# Side-chain swaps in a minibinder against an archaeal Archease domain-containing protein

Target sequence: MPYMILKDEATADVAFVVQEKNLKDIFQTSAKAVFNTLVETKSVGKTIVKELYLEETDPEKLLLKFLEEIVYIKDADNMVFSSVEISLAQGHAMILRAQLLGENIDPKKHKLKLDVKAVTLHMFRLQKKKNGWEAKFVLDI

Starting minibinder: DRERRERRRRERVDRAFDEALAFLRELRERNRGKRRERVDYLLERARRYRERWRERPGDPNAAKQFVRALRQAARVFGDRLEELARRFEAAFEQ

The two are predicted to dock like this:
């Protein structure tokens, strides 16, 4: 798994470091980290698709928006997710199109883990590295 | 009656968004560099959450997410943002 969990059991936060060769994979793996925090994703079917369209000139802001949108949809539509399909395009801004695949939360079916309340803003970073990209972020649990 | 109470609640929440945006714009002008960038994020989140609240006014999730964002920022920008968060939350819950 191309991410590390930096969990401090004394606080209600979970921290991640995500390392990938390209931005698309940064977005993919970061989303999966959020999915896996919420639920055992093997227990989640793909019966509902939520489509996202996001734009930003800064890929760091775009990643933050994307992860915040996942948390928003989870709460607003009472959903958990098992996978995501992503495309990134560069025009005047960077454009993300994503399909989140999941279903409505069912406690009898789903192995729920930790609720994610928010993505923590002040610890959020995305950096270009010699051989790829690195994202660091914290989820408020 | 019920329609009147709902309209007044919507007006209170909408005014709370106006107040938050005005405060954040002022805060932005007093900050530079990375601190200003953080305020820019909050302004963008405020606008996004207001738009979502307008799309689903009976759904508390946009307001709750914005209150959480304000409280996270209060750790950096101080107690005035915490007070703003409390006033926003109260406007929504009334």
């Amino acid at each position: 798994m191309p991410y590390m969990i930096l969990k401090d059991e004394a606080t209600a936060d979970v921290a991640f470091v995500v390392q990938e060769k390209n931005l698309k994979d940064i977005f993919q793996t970061s989303a999966k980290a959020v999915f896996n925090t919420l639920v055992e994703t093997k227990s989640v079917g793909k019966t509902i698709v939520k489509e996202l369209y996001l734009e930003e000139t800064d890929p760091e802001k775009l990643l933050l928006k994307f992860l915040e949108e996942i948390v928003y949809i989870k709460d607003a539509d009472n959903m958990v997710f098992s996978s995501v399909e992503i495309s990134l395009a560069q025009g005047h801004a960077m454009i993300l199109r994503a399909q989140l695949l999941g279903e409505n939360i069912d406690p009898k079916k789903h192995k729920l883990k930790l609720d994610v309340k928010a993505v923590t803003l002040h610890m959020f970073r995305l950096q270009k590295k010699k051989n790829g990209w690195e994202a660091k972020f914290v989820l408020d649990i | 009656d019920r329609e009147r109470r709902e309209r007044r609640r919507r007006e209170r929440v909408d005014r709370a968004f106006d107040e938050a945006l005005a405060f954040l714009r002022e805060l932005r002008e007093r900050n530079r560099g990375k601190r200003r960038e953080r305020v820019d994020y909050l302004l963008e989140r405020a606008r996004r959450y207001r738009e979502r609240w307008r799309e689903r006014p009976g759904d508390p999730n946009a307001a709750k997410q914005f209150v959480r964002a304000l409280r996270q920022a209060a750790r950096v920008f101080g107690d005035r943002l915490e007070e703003l968060a409390r006033r926003f939350e109260a406007a929504f819950e009334q």

All structures and effects described here come from computational prediction, and no binding has been measured.

## Helix 2 and its neighbors

The first mutant, R45I+R48T, replaces two arginines in binder helix 2. Neither has assignable contacts, because the starting design has no reliable placement on the target. The predicted effect on affinity is detrimental. The mutant also lacks a reliable placement, so contacts cannot explain the decline.

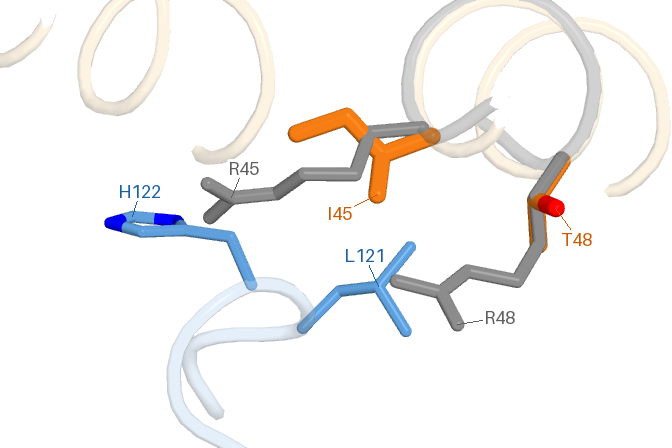
R45I+R48T near target Leu121 and His122, with the old binder overlaid on the new pose, old side chains in gray, new ones in orange and target residues in blue. Only one of the repeated predictions is pictured each time, with dashes for its possible hydrogen bonds; some don't hold up in repeat predictions, and the text doesn't count them.

R52L+D59A removes a charge from binder helix 2 and another from the following loop, again with no known partners. Relative to the parent sequence, still the starting design, the pair seems to disfavor complex formation in the model. The binding mode remains unresolved, and neither swap is kept.

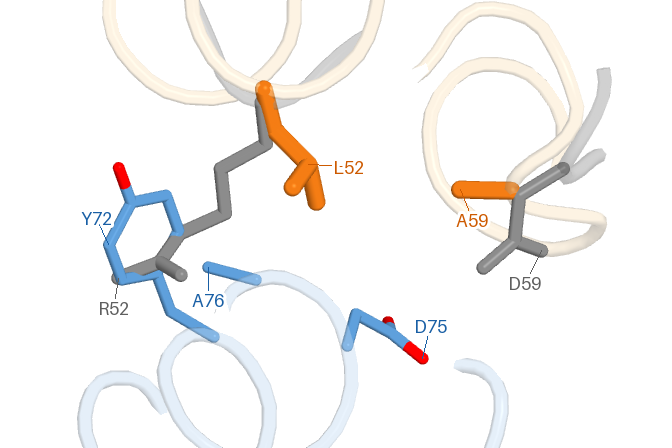
R52L+D59A near target Tyr72, Asp75 and Ala76, with the old binder superimposed on the new pose.

Y41P+N61A+R68M changes one residue in binder helix 2 and two in helix 3, none with defined contacts. Applied to the parent sequence, it is predicted to favor binding strongly. A defined complex appears: binder Pro41 rests on target Leu121, binder Ala61 on target Tyr72, Asp75 and Ala76, and binder Met68 on target Lys117, Ala118 and Asp140. Alanine may allow a close approach, and methionine may avoid repulsion from the target lysine, but no swap can be credited alone. All three are carried forward.

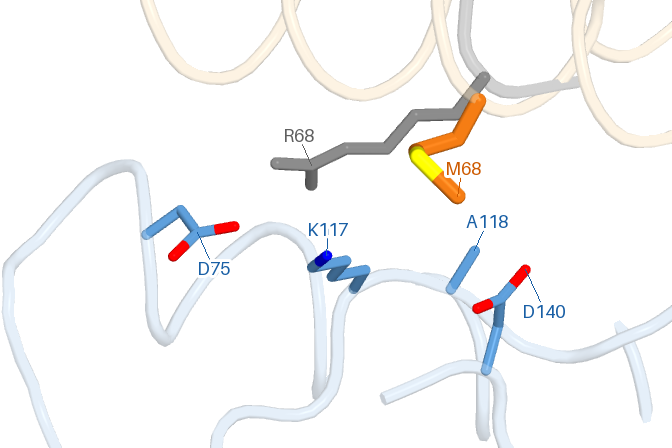
R68M with target Asp75, Lys117, Ala118 and Asp140.

## Helix 3 and the target's strands

In R38D+R45L+M68Y, the outgoing binder Arg38 grazes target His122, and binder Met68 has the contacts just described. Binder Arg45 forms a salt bridge with target Glu68, hydrogen-bonds to the Val119 backbone and lies against Leu121. Taken as a set, the swaps appear to disfavor predicted binding. Binder Asp38 has no stable partner, Leu45 merely touches target Glu68, and binder Tyr68 retains only target Lys117. Lost charge pairing and poorer packing probably outweigh a new hydrogen bond from binder Gln65 to target Asp75. The parent sequence stands.

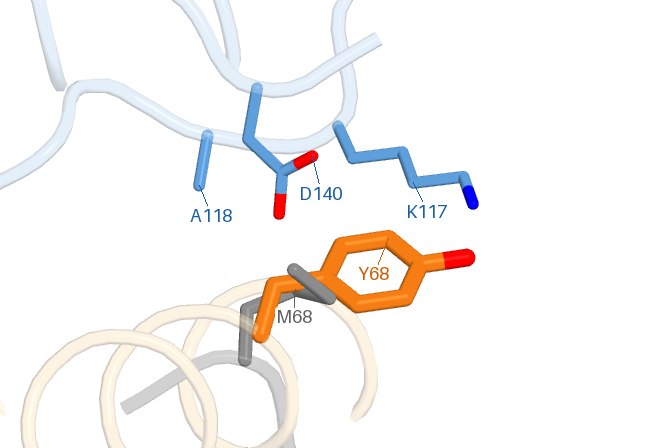
M68Y with target Lys117, Ala118 and Asp140.

M68W+Q72S alters the same binder methionine along with binder Gln72, which hydrogen-bonds to the backbone of target Val119 and Leu121 and touches Thr120. With the parent sequence as the baseline, the pair sharply lowers predicted affinity and is dropped. The mutant has no dependable placement. A rigid indole may fit poorly where flexible methionine lay, although the serine's share is unknown.

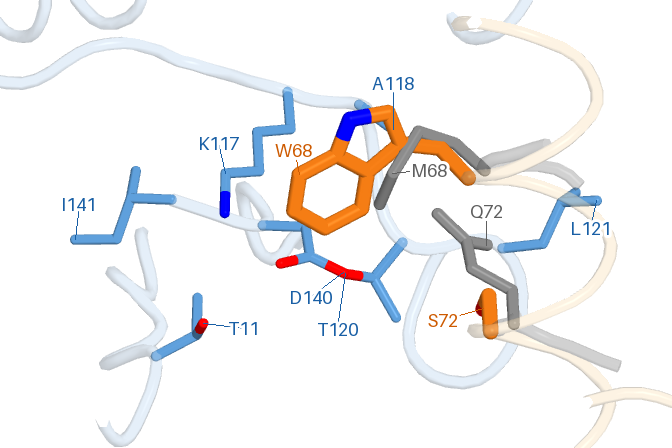
M68W+Q72S overlaid on the earlier pose, near target Lys117, Ala118, Thr120, Leu121 and Asp140.

R52H+Q72S combines that serine swap with a change at binder Arg52, which pairs with target Glu69 and lies against Tyr72. The modelled grip on the target is greatly loosened, and the mutant is set aside. Again no binding mode is resolved. Histidine is shorter than arginine and mostly neutral, so it probably cannot maintain the salt bridge.

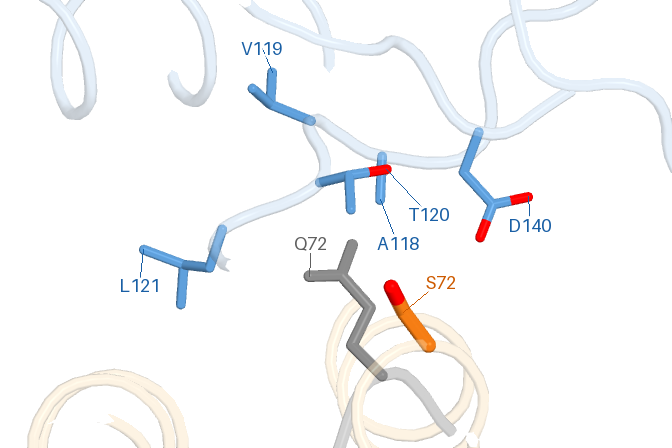
Q72S superimposed on the earlier pose, beside target Ala118 to Leu121 and Asp140.

A61V+M68R+R75Q changes three residues of binder helix 3. Ala61 sits on the target's Tyr72 patch, binder Met68 lies beside target Lys117, and binder Arg75 bridges to target Asp13 and Asp140. The expected effect on affinity is severely detrimental. The defined complex is lost, and none of the swaps is retained. Crowding by valine, a returning positive charge near the target lysine and removal of the salt bridges could each contribute.

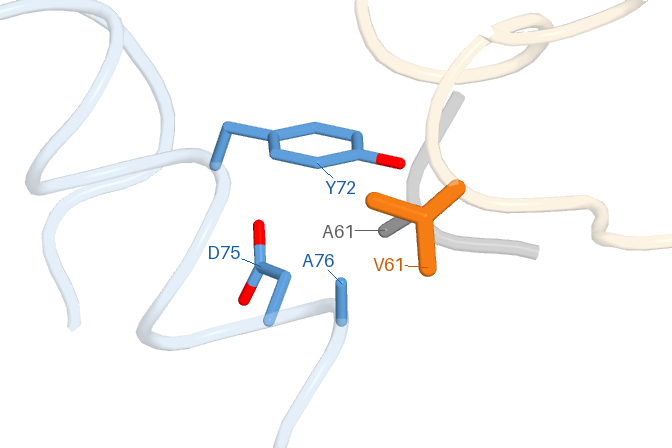
A61V with target Tyr72, Asp75 and Ala76.

K64E+Q65R targets adjacent binder residues. Lys64 forms salt bridges with target Asp75 and Asp115 while lying near the like-charged Lys74, and binder Gln65 hydrogen-bonds to the target Lys117 backbone. Relative to the parent sequence, the pair is predicted to disfavor complex formation heavily and is discarded. No reliable placement remains. A glutamate facing two aspartates is a plausible cause, though the arginine may also matter.

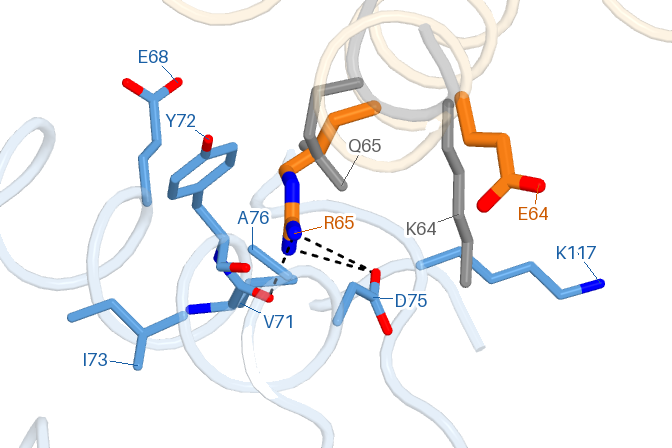
K64E+Q65R with target Val71, Tyr72, Asp75, Ala76 and Lys117.

## The loop and the target's Tyr72 patch

R38D+D59N revisits binder Arg38, at the fringe of target His122, and changes the binder's loop residue Asp59, which hydrogen-bonds to target Tyr72. Applied to the parent sequence, the pair favors binding in the model. Binder Asp38 finds no lasting contact, whereas Asn59 rests on target Ala76 and hydrogen-bonds to its backbone. A neutral amide can donate to a backbone carbonyl and may suit this acidic neighborhood better than a carboxylate. Both swaps join the parent sequence.

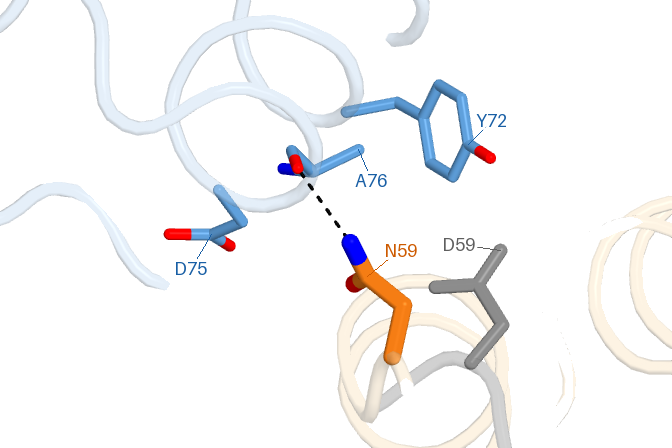
D59N with target Tyr72, Asp75 and Ala76.

R52M+Q65R+R75E replaces binder Arg52, still paired with target Glu69, and binder Gln65, now lying on target Tyr72. Binder Arg75 has no persistent partner in this parent's model. Taken together, the swaps appear to disfavor predicted binding strongly and are not kept. Binder Met52 covers target Tyr72, Asp75 and Ala76 but gives up the salt bridge. Binder Arg65 bridges to target Asp75 and Asp115 yet approaches Lys74, and binder Glu75 makes no stable contact. The new pairings apparently fail to offset the losses, which include binder Gln72's contacts with target Thr120 and Leu121.

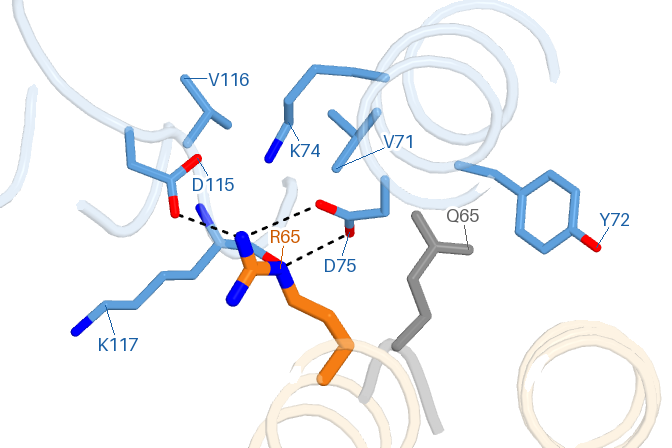
Q65R with target Val71, Tyr72, Lys74, Asp75, Asp115 and Lys117.

E44M+A61Q changes binder Glu44, which only brushes target Lys65, and binder Ala61, which lies against target Tyr72, Asp75 and Ala76. Against the parent baseline, computed affinity falls steeply, and the pair is dropped. The mutant has no settled binding mode. As with valine, the larger side chain at binder position 61 may prevent the helices from meeting closely.

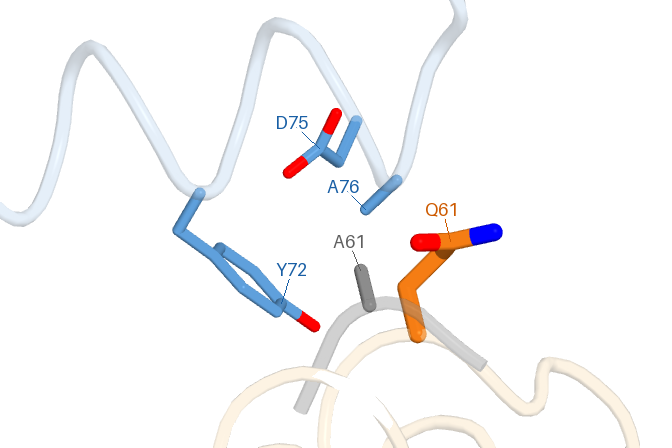
A61Q with target Tyr72, Asp75 and Ala76.

## The two ends of helix 2

K34R+P41H alters two binder residues that lack stable target contacts in the current parent sequence. The predicted grip on the target is tightened. Binder Arg34 forms a salt bridge with target Glu60, hydrogen-bonds to the Phe124 backbone and lies against Arg125 despite their shared charge. Binder His41 packs against target Leu64, Glu68 and Leu121 and hydrogen-bonds to Glu68. Its polar ring seems suited to this mixed surface, and removing proline may also steady the helix. Both swaps are carried forward.

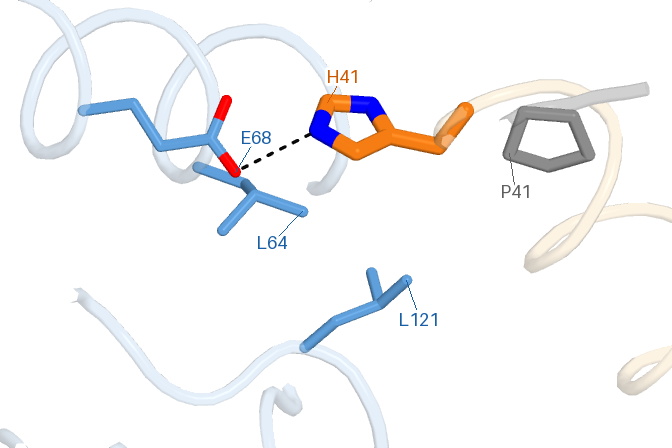
P41H with target Leu64, Glu68 and Leu121.

R56Y+R75H replaces two binder arginines. Arg56, in the loop, pairs with target Asp77 and hydrogen-bonds to the Ala76 backbone, while binder Arg75 now pairs with target Asp140. The modelled effect on affinity is detrimental. Neither ring holds a target contact, which suggests that these aspartates are better served by long, positive side chains. The arginines stay.

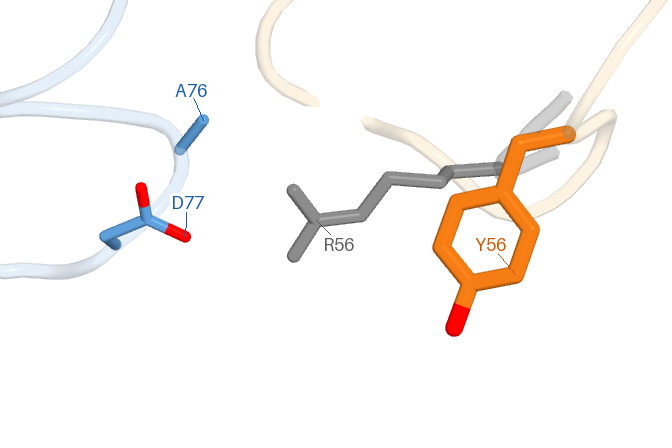
R56Y with target Ala76 and Asp77.

R34Y+N59S changes binder Arg34, which engages target Glu60, Phe124 and Arg125, and binder Asn59, which engages target Ala76. Relative to the parent sequence, the pair seems to disfavor complex formation greatly in the prediction and is discarded. Both replacements lose stable contact. Tyrosine lacks the charge and serine probably lacks the reach, so two widely separated anchors are released together.

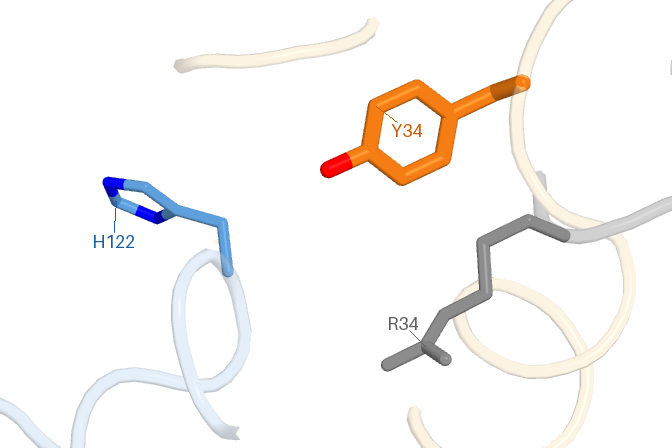
R34Y near target His122, with the old binder overlaid on the new pose.

N59P+A61L again changes binder Asn59, bonded to the target Ala76 backbone, together with binder Ala61 on the same patch. Applied to the parent sequence, it is expected to disfavor binding strongly, and it is not adopted. Binder Pro59 cannot donate a hydrogen bond and loses contact. Binder Leu61 touches target Asp75 and Ala76 but no longer Tyr72, consistent with a site that has little room.

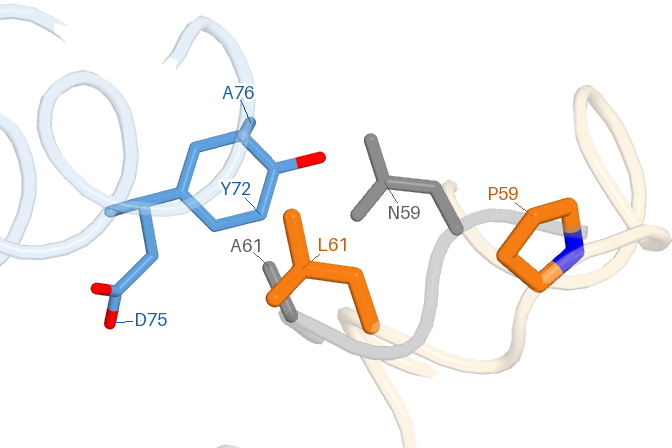
N59P+A61L with target Tyr72, Asp75 and Ala76.

## Helices 3 and 1

K64R+Q72S replaces binder Lys64, now without a stable partner, and binder Gln72, which touches target Thr120 and hydrogen-bonds to Asp140. Taken as a pair, the swaps appear to favor predicted binding, and both are kept. Binder Arg64 makes no lasting contact, Ser72 only skims target Ala118 to Leu121, and binder Tyr49 gains packing on target Tyr72. These contacts do not clearly explain the gain. The serine's earlier failures may reflect its companion swaps or the different parent sequence.

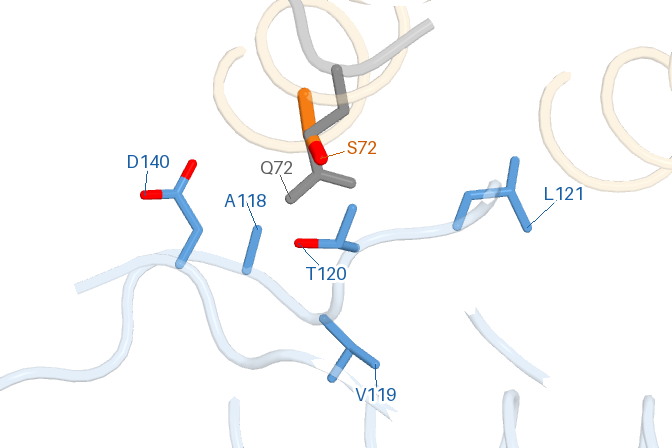
Q72S with target Ala118, Val119, Thr120, Leu121 and Asp140.

D14E+E19A changes two residues in binder helix 1, neither in stable contact with the target. With the parent sequence as the baseline, predicted affinity stays about the same. The replacements also remain outside the interface, which probably explains the indifference. The parent sequence is unchanged.

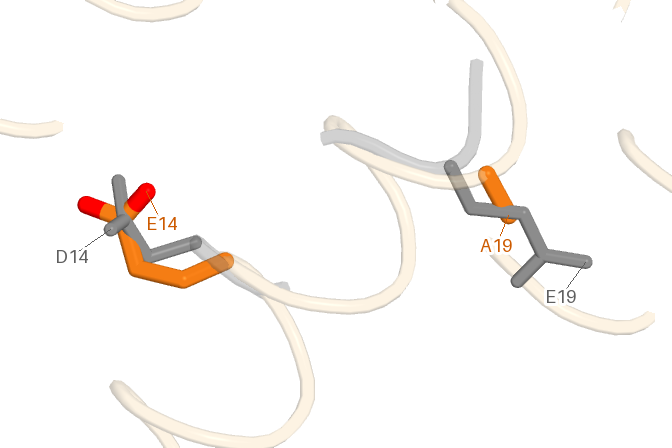
D14E+E19A, with no target residue near enough to be drawn.

## What the target wants from a binder

The best design differs from the start by K34R+R38D+Y41H+D59N+N61A+K64R+R68M+Q72S. It is predicted to bind far better, with a confidently modelled interface.

Final minibinder: DRERRERRRRERVDRAFDEALAFLRELRERNRGRRREDVDHLLERARRYRERWRERPGNPAAARQFVMALRSAARVFGDRLEELARRFEAAFEQ

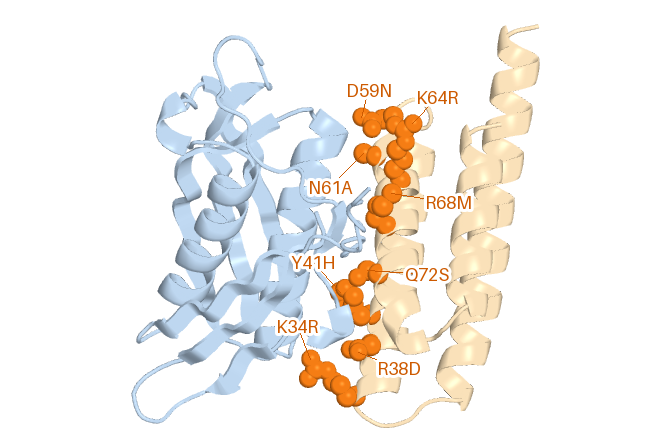
The final complex, with the target in pale blue, the binder in pale orange and side chains that differ from the start as orange spheres.

The predictions favor long, positive side chains facing the target's acidic residues. Binder Arg34 meets target Glu60, binder Arg45, Arg48 and Arg52 address target Glu68 and Glu69, binder Arg56 meets target Asp77, and binder Arg75 reaches target Asp13 and Asp140.

Between these charges, the models favor a close fit. Binder position 41 suits a polar ring against target Leu64, Glu68 and Leu121, with binder Asp38 and Leu42 also covering that last leucine. Around target Tyr72, Asp75 and Ala76, the preferred binder residues are a hydrogen-bonding asparagine at 59, a small alanine at 61 and a neutral glutamine at 65. Flexible, uncharged methionine suits binder position 68, beside target Lys117.

The predictions argue against removing the salt-bridging arginines, enlarging binder position 61, placing an aromatic or positive residue at 68, and using glutamate at 64 or arginine at 65. Because every mutant combines swaps, these preferences are inferences from groups of changes.